Biochemist: The target is a YciI family protein from Telluribacter, with this sequence: MLYVIHAYDYTDEQALQRRLEVRPQHLETVRQLKADGHFVIGGALLSPDDQMIGSMMVVDFADETSLRQWLDHDPYVQGRVWEKIDVKPFREAKV

The starting antibody Fv is: VH: QVQLQQSGAELVKPGASVKLSCKASGYTFDPAIINWVRQRPEQGLEWIGWILTFKPLGQYNEKFKGKATLTTDTSSSTAYMQLSRLTSEDSAVYFCARIDVGVSKHYWGQGTLVTVSA VL: DIVMTQSPATLSVTPGDRVSLSCRASQSVEFFVHWYQQKSHESPRLLIKYASTLDSGIPSRFSGSGSGSDFTLSINSVEPEDVGVYYCQNVYESPLTFGAGTKLELK

Here is the predicted structure of the unmutated complex.
Amino acid sequence: MLYVIHAYDYTDEQALQRRLEVRPQHLETVRQLKADGHFVIGGALLSPDDQMIGSMMVVDFADETSLRQWLDHDPYVQGRVWEKIDVKPFREAKV
Amino acid sequence: QVQLQQSGAELVKPGASVKLSCKASGYTFDPAIINWVRQRPEQGLEWIGWILTFKPLGQYNEKFKGKATLTTDTSSSTAYMQLSRLTSEDSAVYFCARIDVGVSKHYWGQGTLVTVSA
Amino acid sequence: DIVMTQSPATLSVTPGDRVSLSCRASQSVEFFVHWYQQKSHESPRLLIKYASTLDSGIPSRFSGSGSGSDFTLSINSVEPEDVGVYYCQNVYESPLTFGAGTKLELK
Repeated sequence: MLYVIHAYDYTDEQALQRRLEVRPQHLETVRQLKADGHFVIGGALLSPDDQMIGSMMVVDFADETSLRQWLDHDPYVQGRVWEKIDVKPFREAKV
Repeated sequence: QVQLQQSGAELVKPGASVKLSCKASGYTFDPAIINWVRQRPEQGLEWIGWILTFKPLGQYNEKFKGKATLTTDTSSSTAYMQLSRLTSEDSAVYFCARIDVGVSKHYWGQGTLVTVSA
Repeated sequence: DIVMTQSPATLSVTPGDRVSLSCRASQSVEFFVHWYQQKSHESPRLLIKYASTLDSGIPSRFSGSGSGSDFTLSINSVEPEDVGVYYCQNVYESPLTFGAGTKLELK
């Protein structure tokens, strides 16, 4: 089942620094997800000023419960980078 | 005050293995990144790898794959590095460095001297 | 691997001098550079994060600048306690390599 994830960072003055601090670990987590065949696409959401303010990912999981459990251990959750995480079932348009 | 206490100096023969420890004491935030760094005599710092305390995930400098193995024990707030098949080139001080994620606090241990001598 | 080249290897100074230490990356690392101080027989101490951000508790006489491949650590008025070796580190991509260091010593 495909899911689209929109995650939004905290907006305090130290939020970007927390993201940068754990970003290498987050990327390694995603690399493993891709190697296991569960990652479709993802990246940083940007403000008009090109600042990272969130994340988007499309992933393939058996169900939302297993996905939410996986997200709970993401460095961006543990490092207080992501404030809000929206998860929706997703169907790719055939074009 | 948080302190990282590393295990004592090691004097070993070539071919041996050692397991170094890095224990956090005082108040610490459980989610952390633990880095390990080598400093050989008269030389600079070399990054060995990192490991997470909250997920079974780490990353190694390719130079140290097969040489170093990183583990953690969250119940004792201790990180470990095992060094295998030691040679004289592995004689160095080995540092651990902890980052408490979410609060962005950085700590260094005092270092452990490993001497490999015939 | 990204090579971090520091210059000069040794810098002899008088207290009160303004000094600059150079770190050059072999490819762009954007702003992903940390700076450390290591005094004799001590562990490294983080000074500067992400090229220009002072770590908590670091004296304001230290500053960092640069982006891409050229980075500078500056001390605007050297104090005797600043003697030691200064390292830059690539935190852009693995392996997270250090430079060879610049030794700061008194004349």

Structural biologist: Every structure and binding outcome here is computed rather than measured.

Biochemist: Numbering each chain sequentially, with H: and L: for the binder's heavy and light chains and no prefix for the target, how would you describe the impact of H:K55L+H:V103T+H:S104T on binding?

Structural biologist: Negative, by prediction. H:L55 rests against H73, which the lysine only grazes. H:T104 trades serine's hydrogen bond to E21 for packing against R18 and E21, while L:Y50 gains a hydrogen bond to E21. Position H:103 makes no lasting contact either way. Nothing here clearly explains the drop.

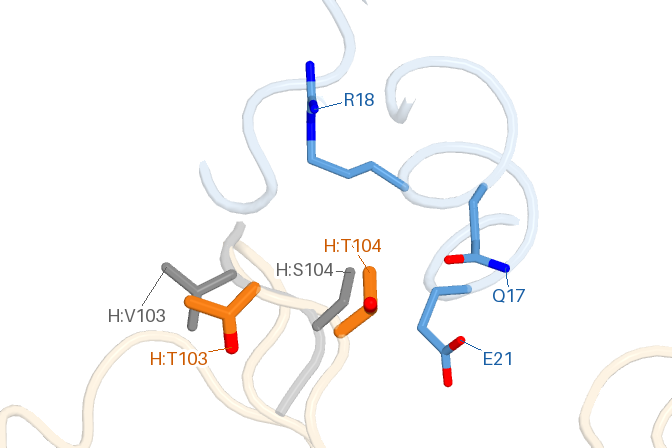
H:S104T and H:V103T near Q17, R18 and E21, with old side chains gray, new ones orange and target residues blue. Each close-up shows one of several predicted models, with close polar atoms joined by dashes; the text counts only contacts that most of the models share.

Biochemist: Where does H:K55L+H:V103T land relative to the reference, our best design so far?

Structural biologist: Below it, in the predictions. H:L55 again meets H73 and L:Y50 gains its bond to E21, but H:S104 loses its own. So the previous round's threonine at H:104 isn't needed for a decline, though we can't separate these two changes.

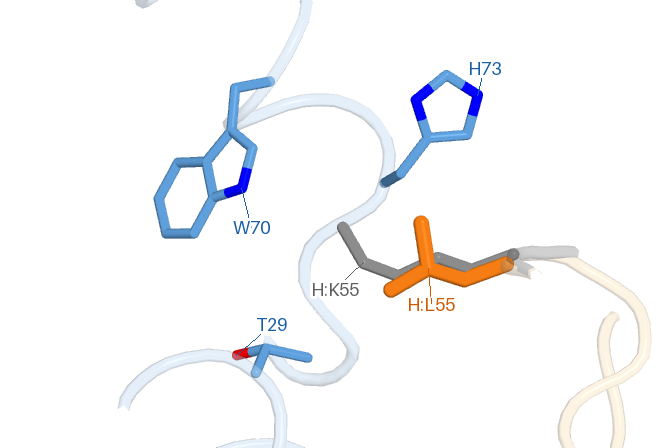
H:K55L beside T29, W70 and H73.

Biochemist: What happens to binding when the binder carries H:I33L+H:L52A?

Structural biologist: Predicted binding deteriorates sharply. Both original side chains lie against Q25, on a target helix, and the variant has no reliably modelled placement. Reshaping one and shortening the other may remove an important support.

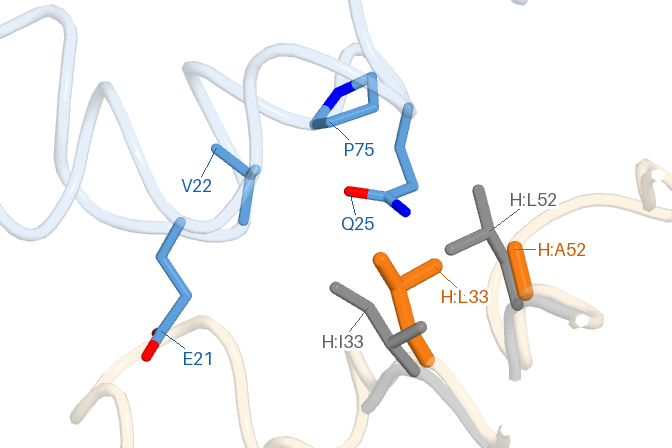
H:I33L and H:L52A laid onto the reference pose, near E21, V22, Q25 and P75.

Biochemist: What is the impact of H:P31K+H:S104T?

Structural biologist: Most likely negative, the modelling says. H:K31 keeps proline's contact with Q78 and adds a hydrogen bond to it. H:T104 gives up the bond to E21 and lies across Q17, R18 and E21. The contacts leave the decline unexplained, and the starting design remains the reference.

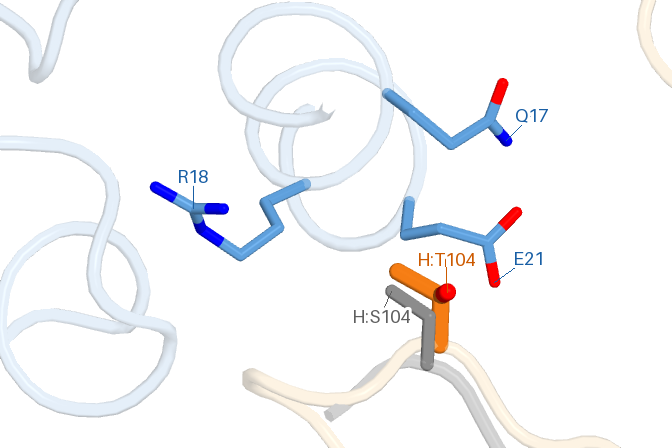
H:S104T beside Q17, R18 and E21.

Biochemist: Where does H:F29S+H:P31K+H:K55L land?

Structural biologist: Above the reference in predicted binding, so all three changes carry forward. H:K31 hydrogen-bonds to the Q78 backbone, which proline's side chain cannot do. H:L55 settles against H73, P75 and Q78, a patch that plausibly suits a compact hydrophobic residue. L:F32 and the L:Y92 backbone also engage R23, although some heavy-chain packing is lost. Position H:29 has no stable target contact, so any effect there is probably indirect. The other two changes also appear in losing rounds, so the credit belongs to the combination.

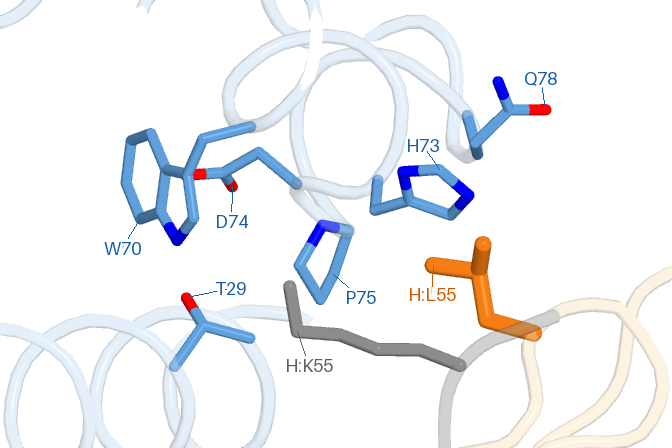
H:K55L among T29, W70, H73, D74, P75 and Q78.

Biochemist: What happens to binding with H:S104T+L:L96F?

Structural biologist: It is predicted to improve, making this the reference. L:F96 reaches P24, which leucine doesn't steadily touch, and aromatic rings generally sit well against proline. H:T104 exchanges hydrogen bonds for packing along Q17, R18 and E21, while H:H106 and L:Y50 pick up bonds to E21. Given threonine's earlier showings, phenylalanine is the tempting explanation, but it isn't isolated.

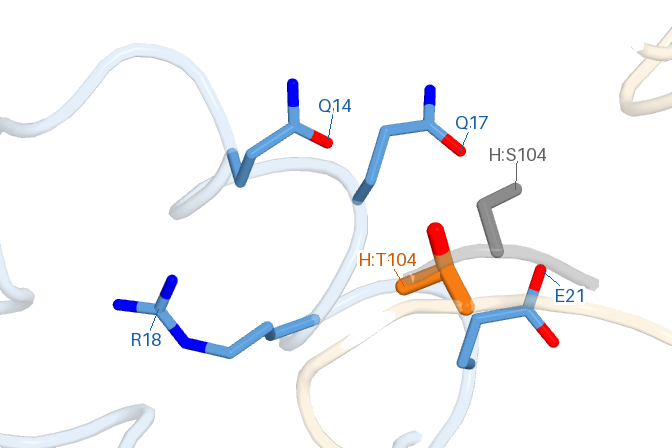
H:S104T alongside Q14, Q17, R18 and E21.

Biochemist: How would you describe the impact of H:L52I+L:F96Y?

Structural biologist: Negligible, as computed, so the reference stays. Isoleucine keeps the contact with Q25, and tyrosine the one with P24. Both sites seem to tolerate a substitute of similar size and character.

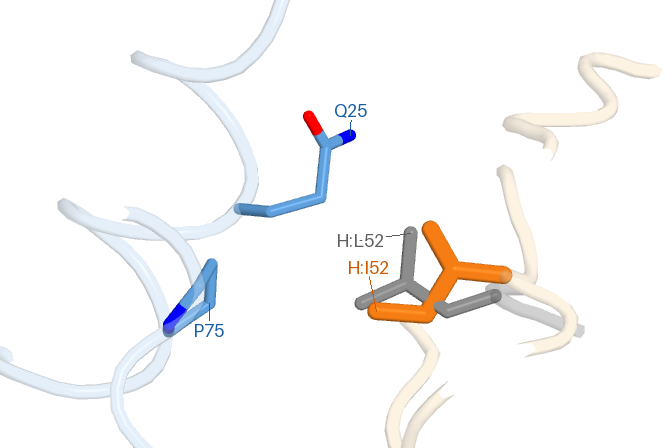
H:L52I next to Q25 and P75.

Biochemist: Where does L:Y92H+L:F96S fall relative to the reference?

Structural biologist: Below it, by prediction. The backbone of L:Y92 hydrogen-bonds to R23, whereas histidine leaves only a glancing contact. Serine at L:96 loses P24, presumably because it is too short. Either loss could matter.

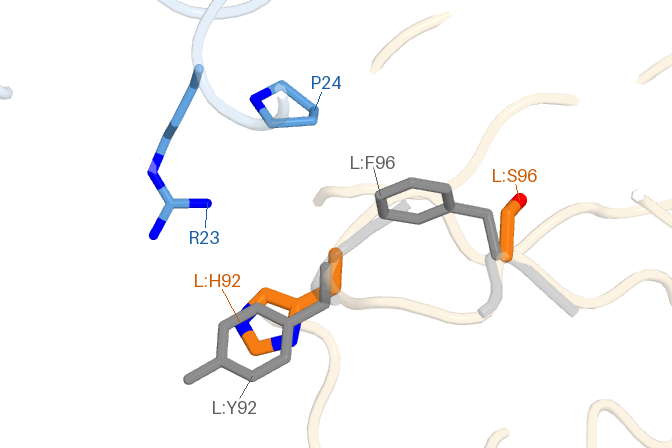
L:Y92H and L:F96S near R23 and P24.

Biochemist: What happens when the binder carries H:G58E+L:F31N+L:Y50G?

Structural biologist: Binding is expected to weaken. L:F31 and L:Y50 both cover L20, and the tyrosine also hydrogen-bonds to the L20 backbone and to E21. Asparagine and glycine surrender nearly all of that, probably leaving the hydrophobic L20 more exposed. Position H:58 only skims E28 with either residue.

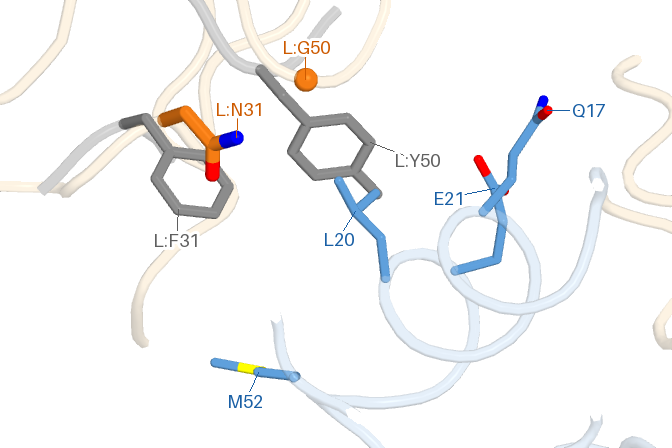
L:Y50G and L:F31N around Q17, L20, E21 and M52.

Biochemist: And the impact of H:F54D+H:L57R?

Structural biologist: Strongly negative, in the predictions. Aspartate largely loses phenylalanine's contact with Q78. Arginine leaves Q25 to hydrogen-bond with T29 and the H73 backbone, and L:K49 gains a salt bridge to E21. But H:K31 loses its bond to the Q78 backbone, H:L52 comes off Q25 and H:L55 off P75. New polar contacts apparently don't repay the disturbed packing.

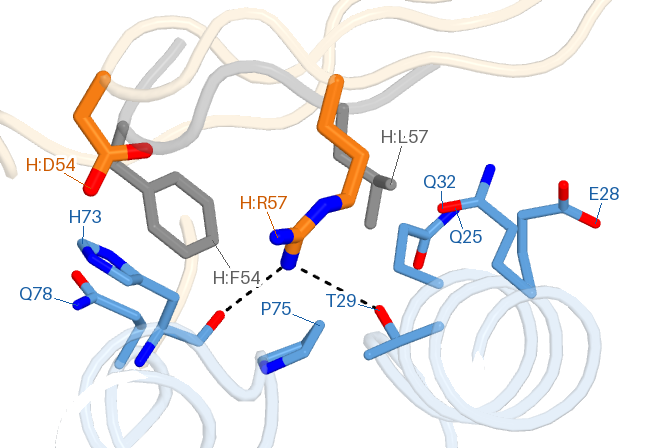
H:L57R and H:F54D with Q25, T29, H73, P75 and Q78.

Biochemist: Where does H:L52I+H:L55I+L:F32R land?

Structural biologist: Far below the reference in predicted binding, and in a different pose. H:I52 meets W70 instead of Q25, and H:I55 keeps P75 but swaps H73 and Q78 for E28 and T29. Where L:F32 lies against L20 and R23, arginine pairs with D72 and sits near the like-charged R68. Since H:L52I is tolerated in an earlier round, I suspect the other changes, though the shifted pose makes blame uncertain.

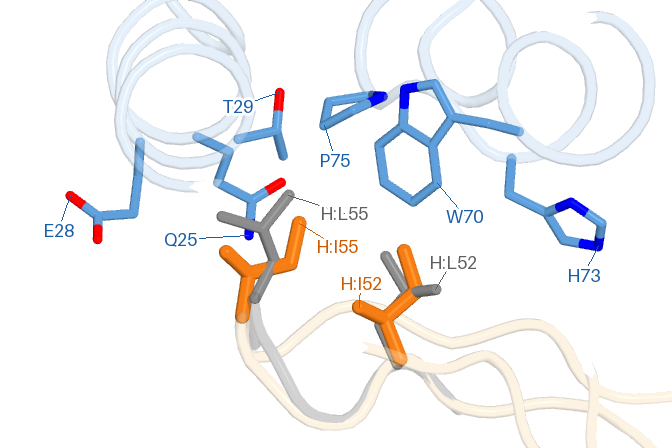
H:L55I and H:L52I near Q25, E28, T29, W70, H73 and P75, with the old binder laid onto the new pose.

Biochemist: What happens to binding with H:F54W+L:Y50R?

Structural biologist: It is predicted to stay level, and neither change is kept. Tryptophan extends from Q78 over H73 and P75 and hydrogen-bonds to the H73 backbone. Arginine retains L20 and replaces tyrosine's hydrogen bonds with a salt bridge to E21. Meanwhile H:K31 loses its bond to the Q78 backbone, H:L55 loses P75 and H:T104 loses Q17, so gains and losses may cancel.

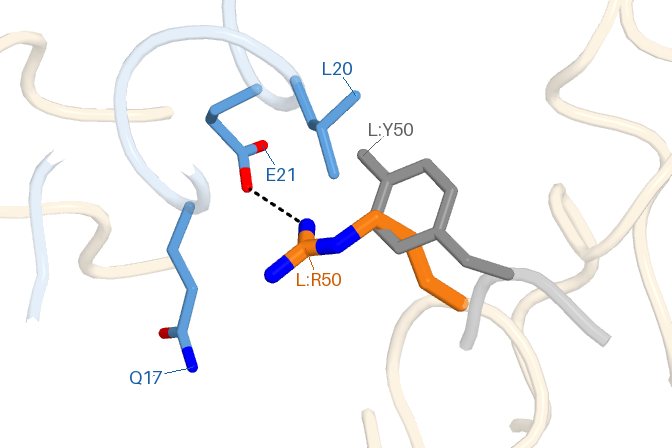
L:Y50R beside Q17, L20 and E21.

Biochemist: How would you describe the impact of H:G102P+H:V103T?

Structural biologist: Positive, according to the modelling, and this becomes the reference. Neither residue does much directly: proline, like glycine, only brushes R18, and threonine just reaches Q14. However, H:T104 gains a hydrogen bond to Q14, and L:K49 a salt bridge to E21. Proline may stiffen this loop, CDR-H3, in a useful shape, though the changes arrive together.

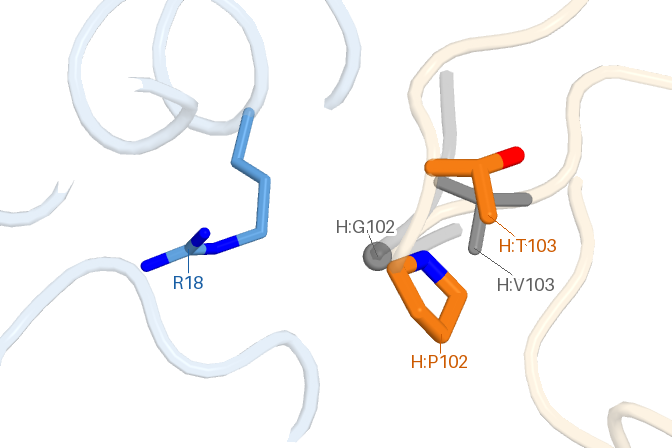
H:G102P and H:V103T near R18.

Biochemist: Where does L:F32S+L:Y50D+L:F96I land against that reference?

Structural biologist: Below it, as computed. Serine loses L20 and R23, and isoleucine loses P24. Aspartate still touches L20 but lacks tyrosine's hydrogen bonds, and its charge is probably unwelcome near E21. L:F31 also slips off L20, and the H:T104 bond to Q14 disappears. Again, removing light-chain aromatics accompanies a decline.

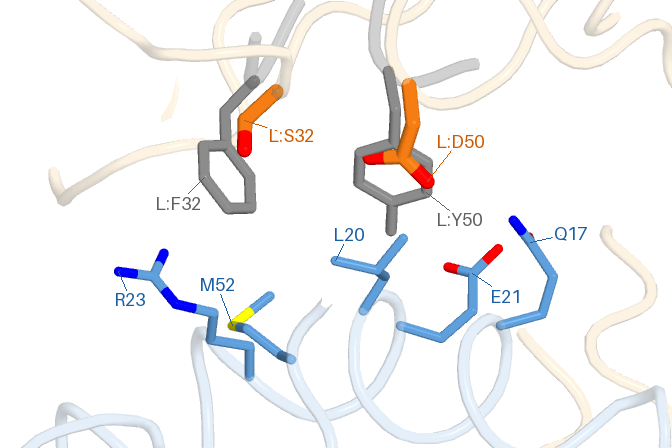
L:Y50D and L:F32S around Q17, L20, E21, R23 and M52.

Biochemist: What happens when the binder carries H:K31R+L:F32Y?

Structural biologist: Predicted binding holds about level, so the reference stands. Arginine keeps the bond to the Q78 backbone, though not lysine's other contacts with that residue. Tyrosine covers L20 and R23 as phenylalanine does. These conservative changes seem to preserve what matters.

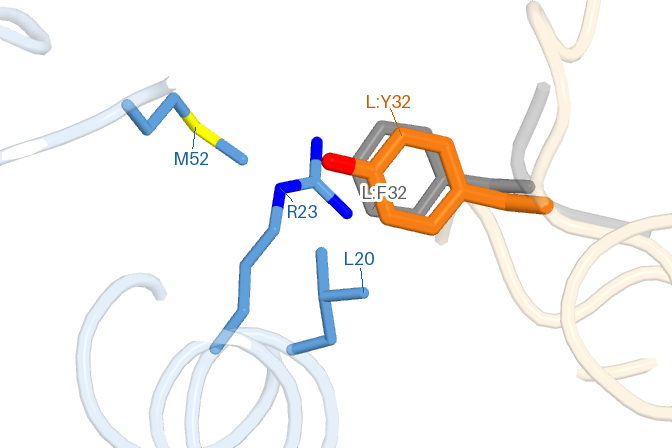
L:F32Y next to L20, R23 and M52.

Biochemist: What is the impact of H:K31R+H:L52P?

Structural biologist: Very negative, by prediction. Arginine still bonds to the Q78 backbone but now approaches the positive R80. Proline keeps Q25 and loses leucine's contact with P75, while H:W50 and H:Q59 both let go of E28. Because the previous round tolerates H:K31R, proline is the likelier cause, perhaps by distorting CDR-H2.

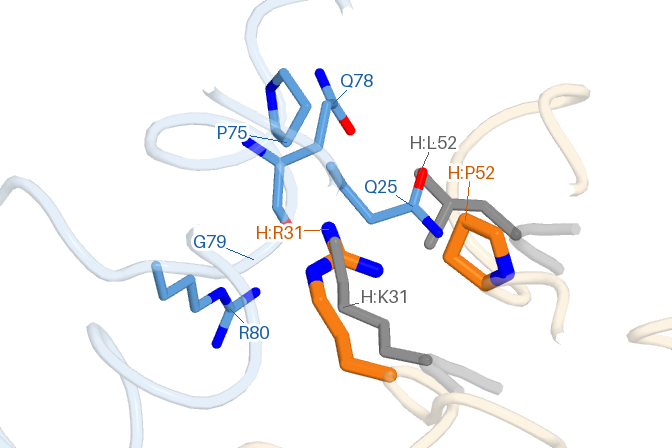
H:K31R and H:L52P with Q25, P75, Q78, G79 and R80.

Biochemist: Where does H:K31P+H:T103V+H:T104S land?

Structural biologist: Far below the reference, in the predictions. All three restore starting residues. Proline loses the hydrogen bonds to Q78 and scarcely meets it, and valine loses the faint contact with Q14. Serine touches E21 but gives up Q14, Q17 and R18. The replaced residues appear valuable together here, although each also features in an early losing round.

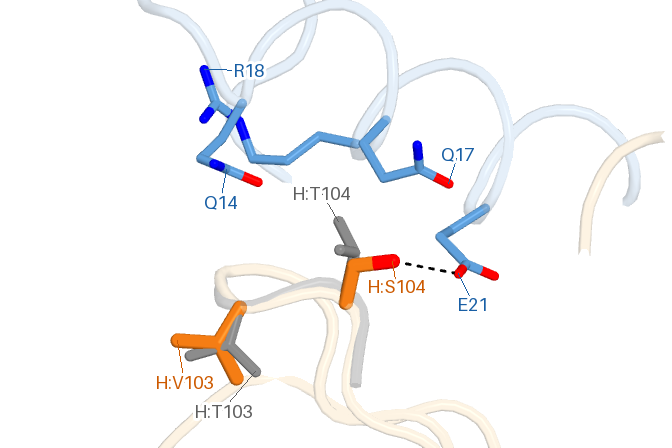
H:T104S and H:T103V near Q14, Q17, R18 and E21.

Biochemist: Which design is best overall?

Structural biologist: The one carrying H:F29S+H:P31K+H:K55L+H:G102P+H:V103T+H:S104T+L:L96F. It is predicted to bind far better than the start, with a confidently modelled interface. Its sequence is: VH: QVQLQQSGAELVKPGASVKLSCKASGYTSDKAIINWVRQRPEQGLEWIGWILTFLPLGQYNEKFKGKATLTTDTSSSTAYMQLSRLTSEDSAVYFCARIDVPTTKHYWGQGTLVTVSA VL: DIVMTQSPATLSVTPGDRVSLSCRASQSVEFFVHWYQQKSHESPRLLIKYASTLDSGIPSRFSGSGSGSDFTLSINSVEPEDVGVYYCQNVYESPFTFGAGTKLELK

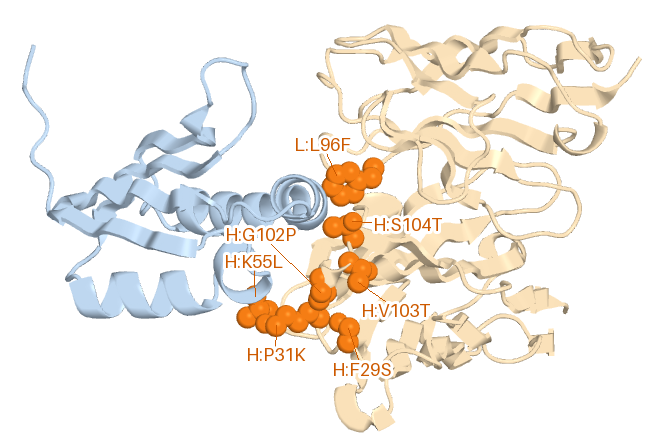
The final complex, with the target pale blue, the binder pale orange and side chains that differ from the start as orange spheres.

Biochemist: So what does this target want from a binder?

Structural biologist: The predictions favor light-chain aromatics along the helical stretch from L20 to P24: L:F31 and L:Y50 at L20, phenylalanine or tyrosine at L:32 for L20 and R23, and either ring at L:96 for P24. They surround E21 with hydrogen-bonding or positive partners, namely L:Y50, H:H106 and L:K49. Arginine at L:50 is tolerated in the one combination tried.

On the heavy chain, they favor branched hydrophobic residues at H:33 and H:52 against Q25, with H:W50 and H:Q59 holding E28. The patch of H73, P75 and Q78 takes an aromatic at H:54, leucine at H:55, and lysine or arginine at H:31 to reach the Q78 backbone. In CDR-H3, the favored arrangement is H:P102 and H:T103 beside H:T104, which spans Q14 to E21.

They disfavor combinations that replace the light-chain rings with small residues, put alanine or proline at H:52, or bring charge to L:32 or to H:54 and H:57. Since every round changes several residues, these preferences apply in context, and a change that loses in one combination can belong to a better design in another.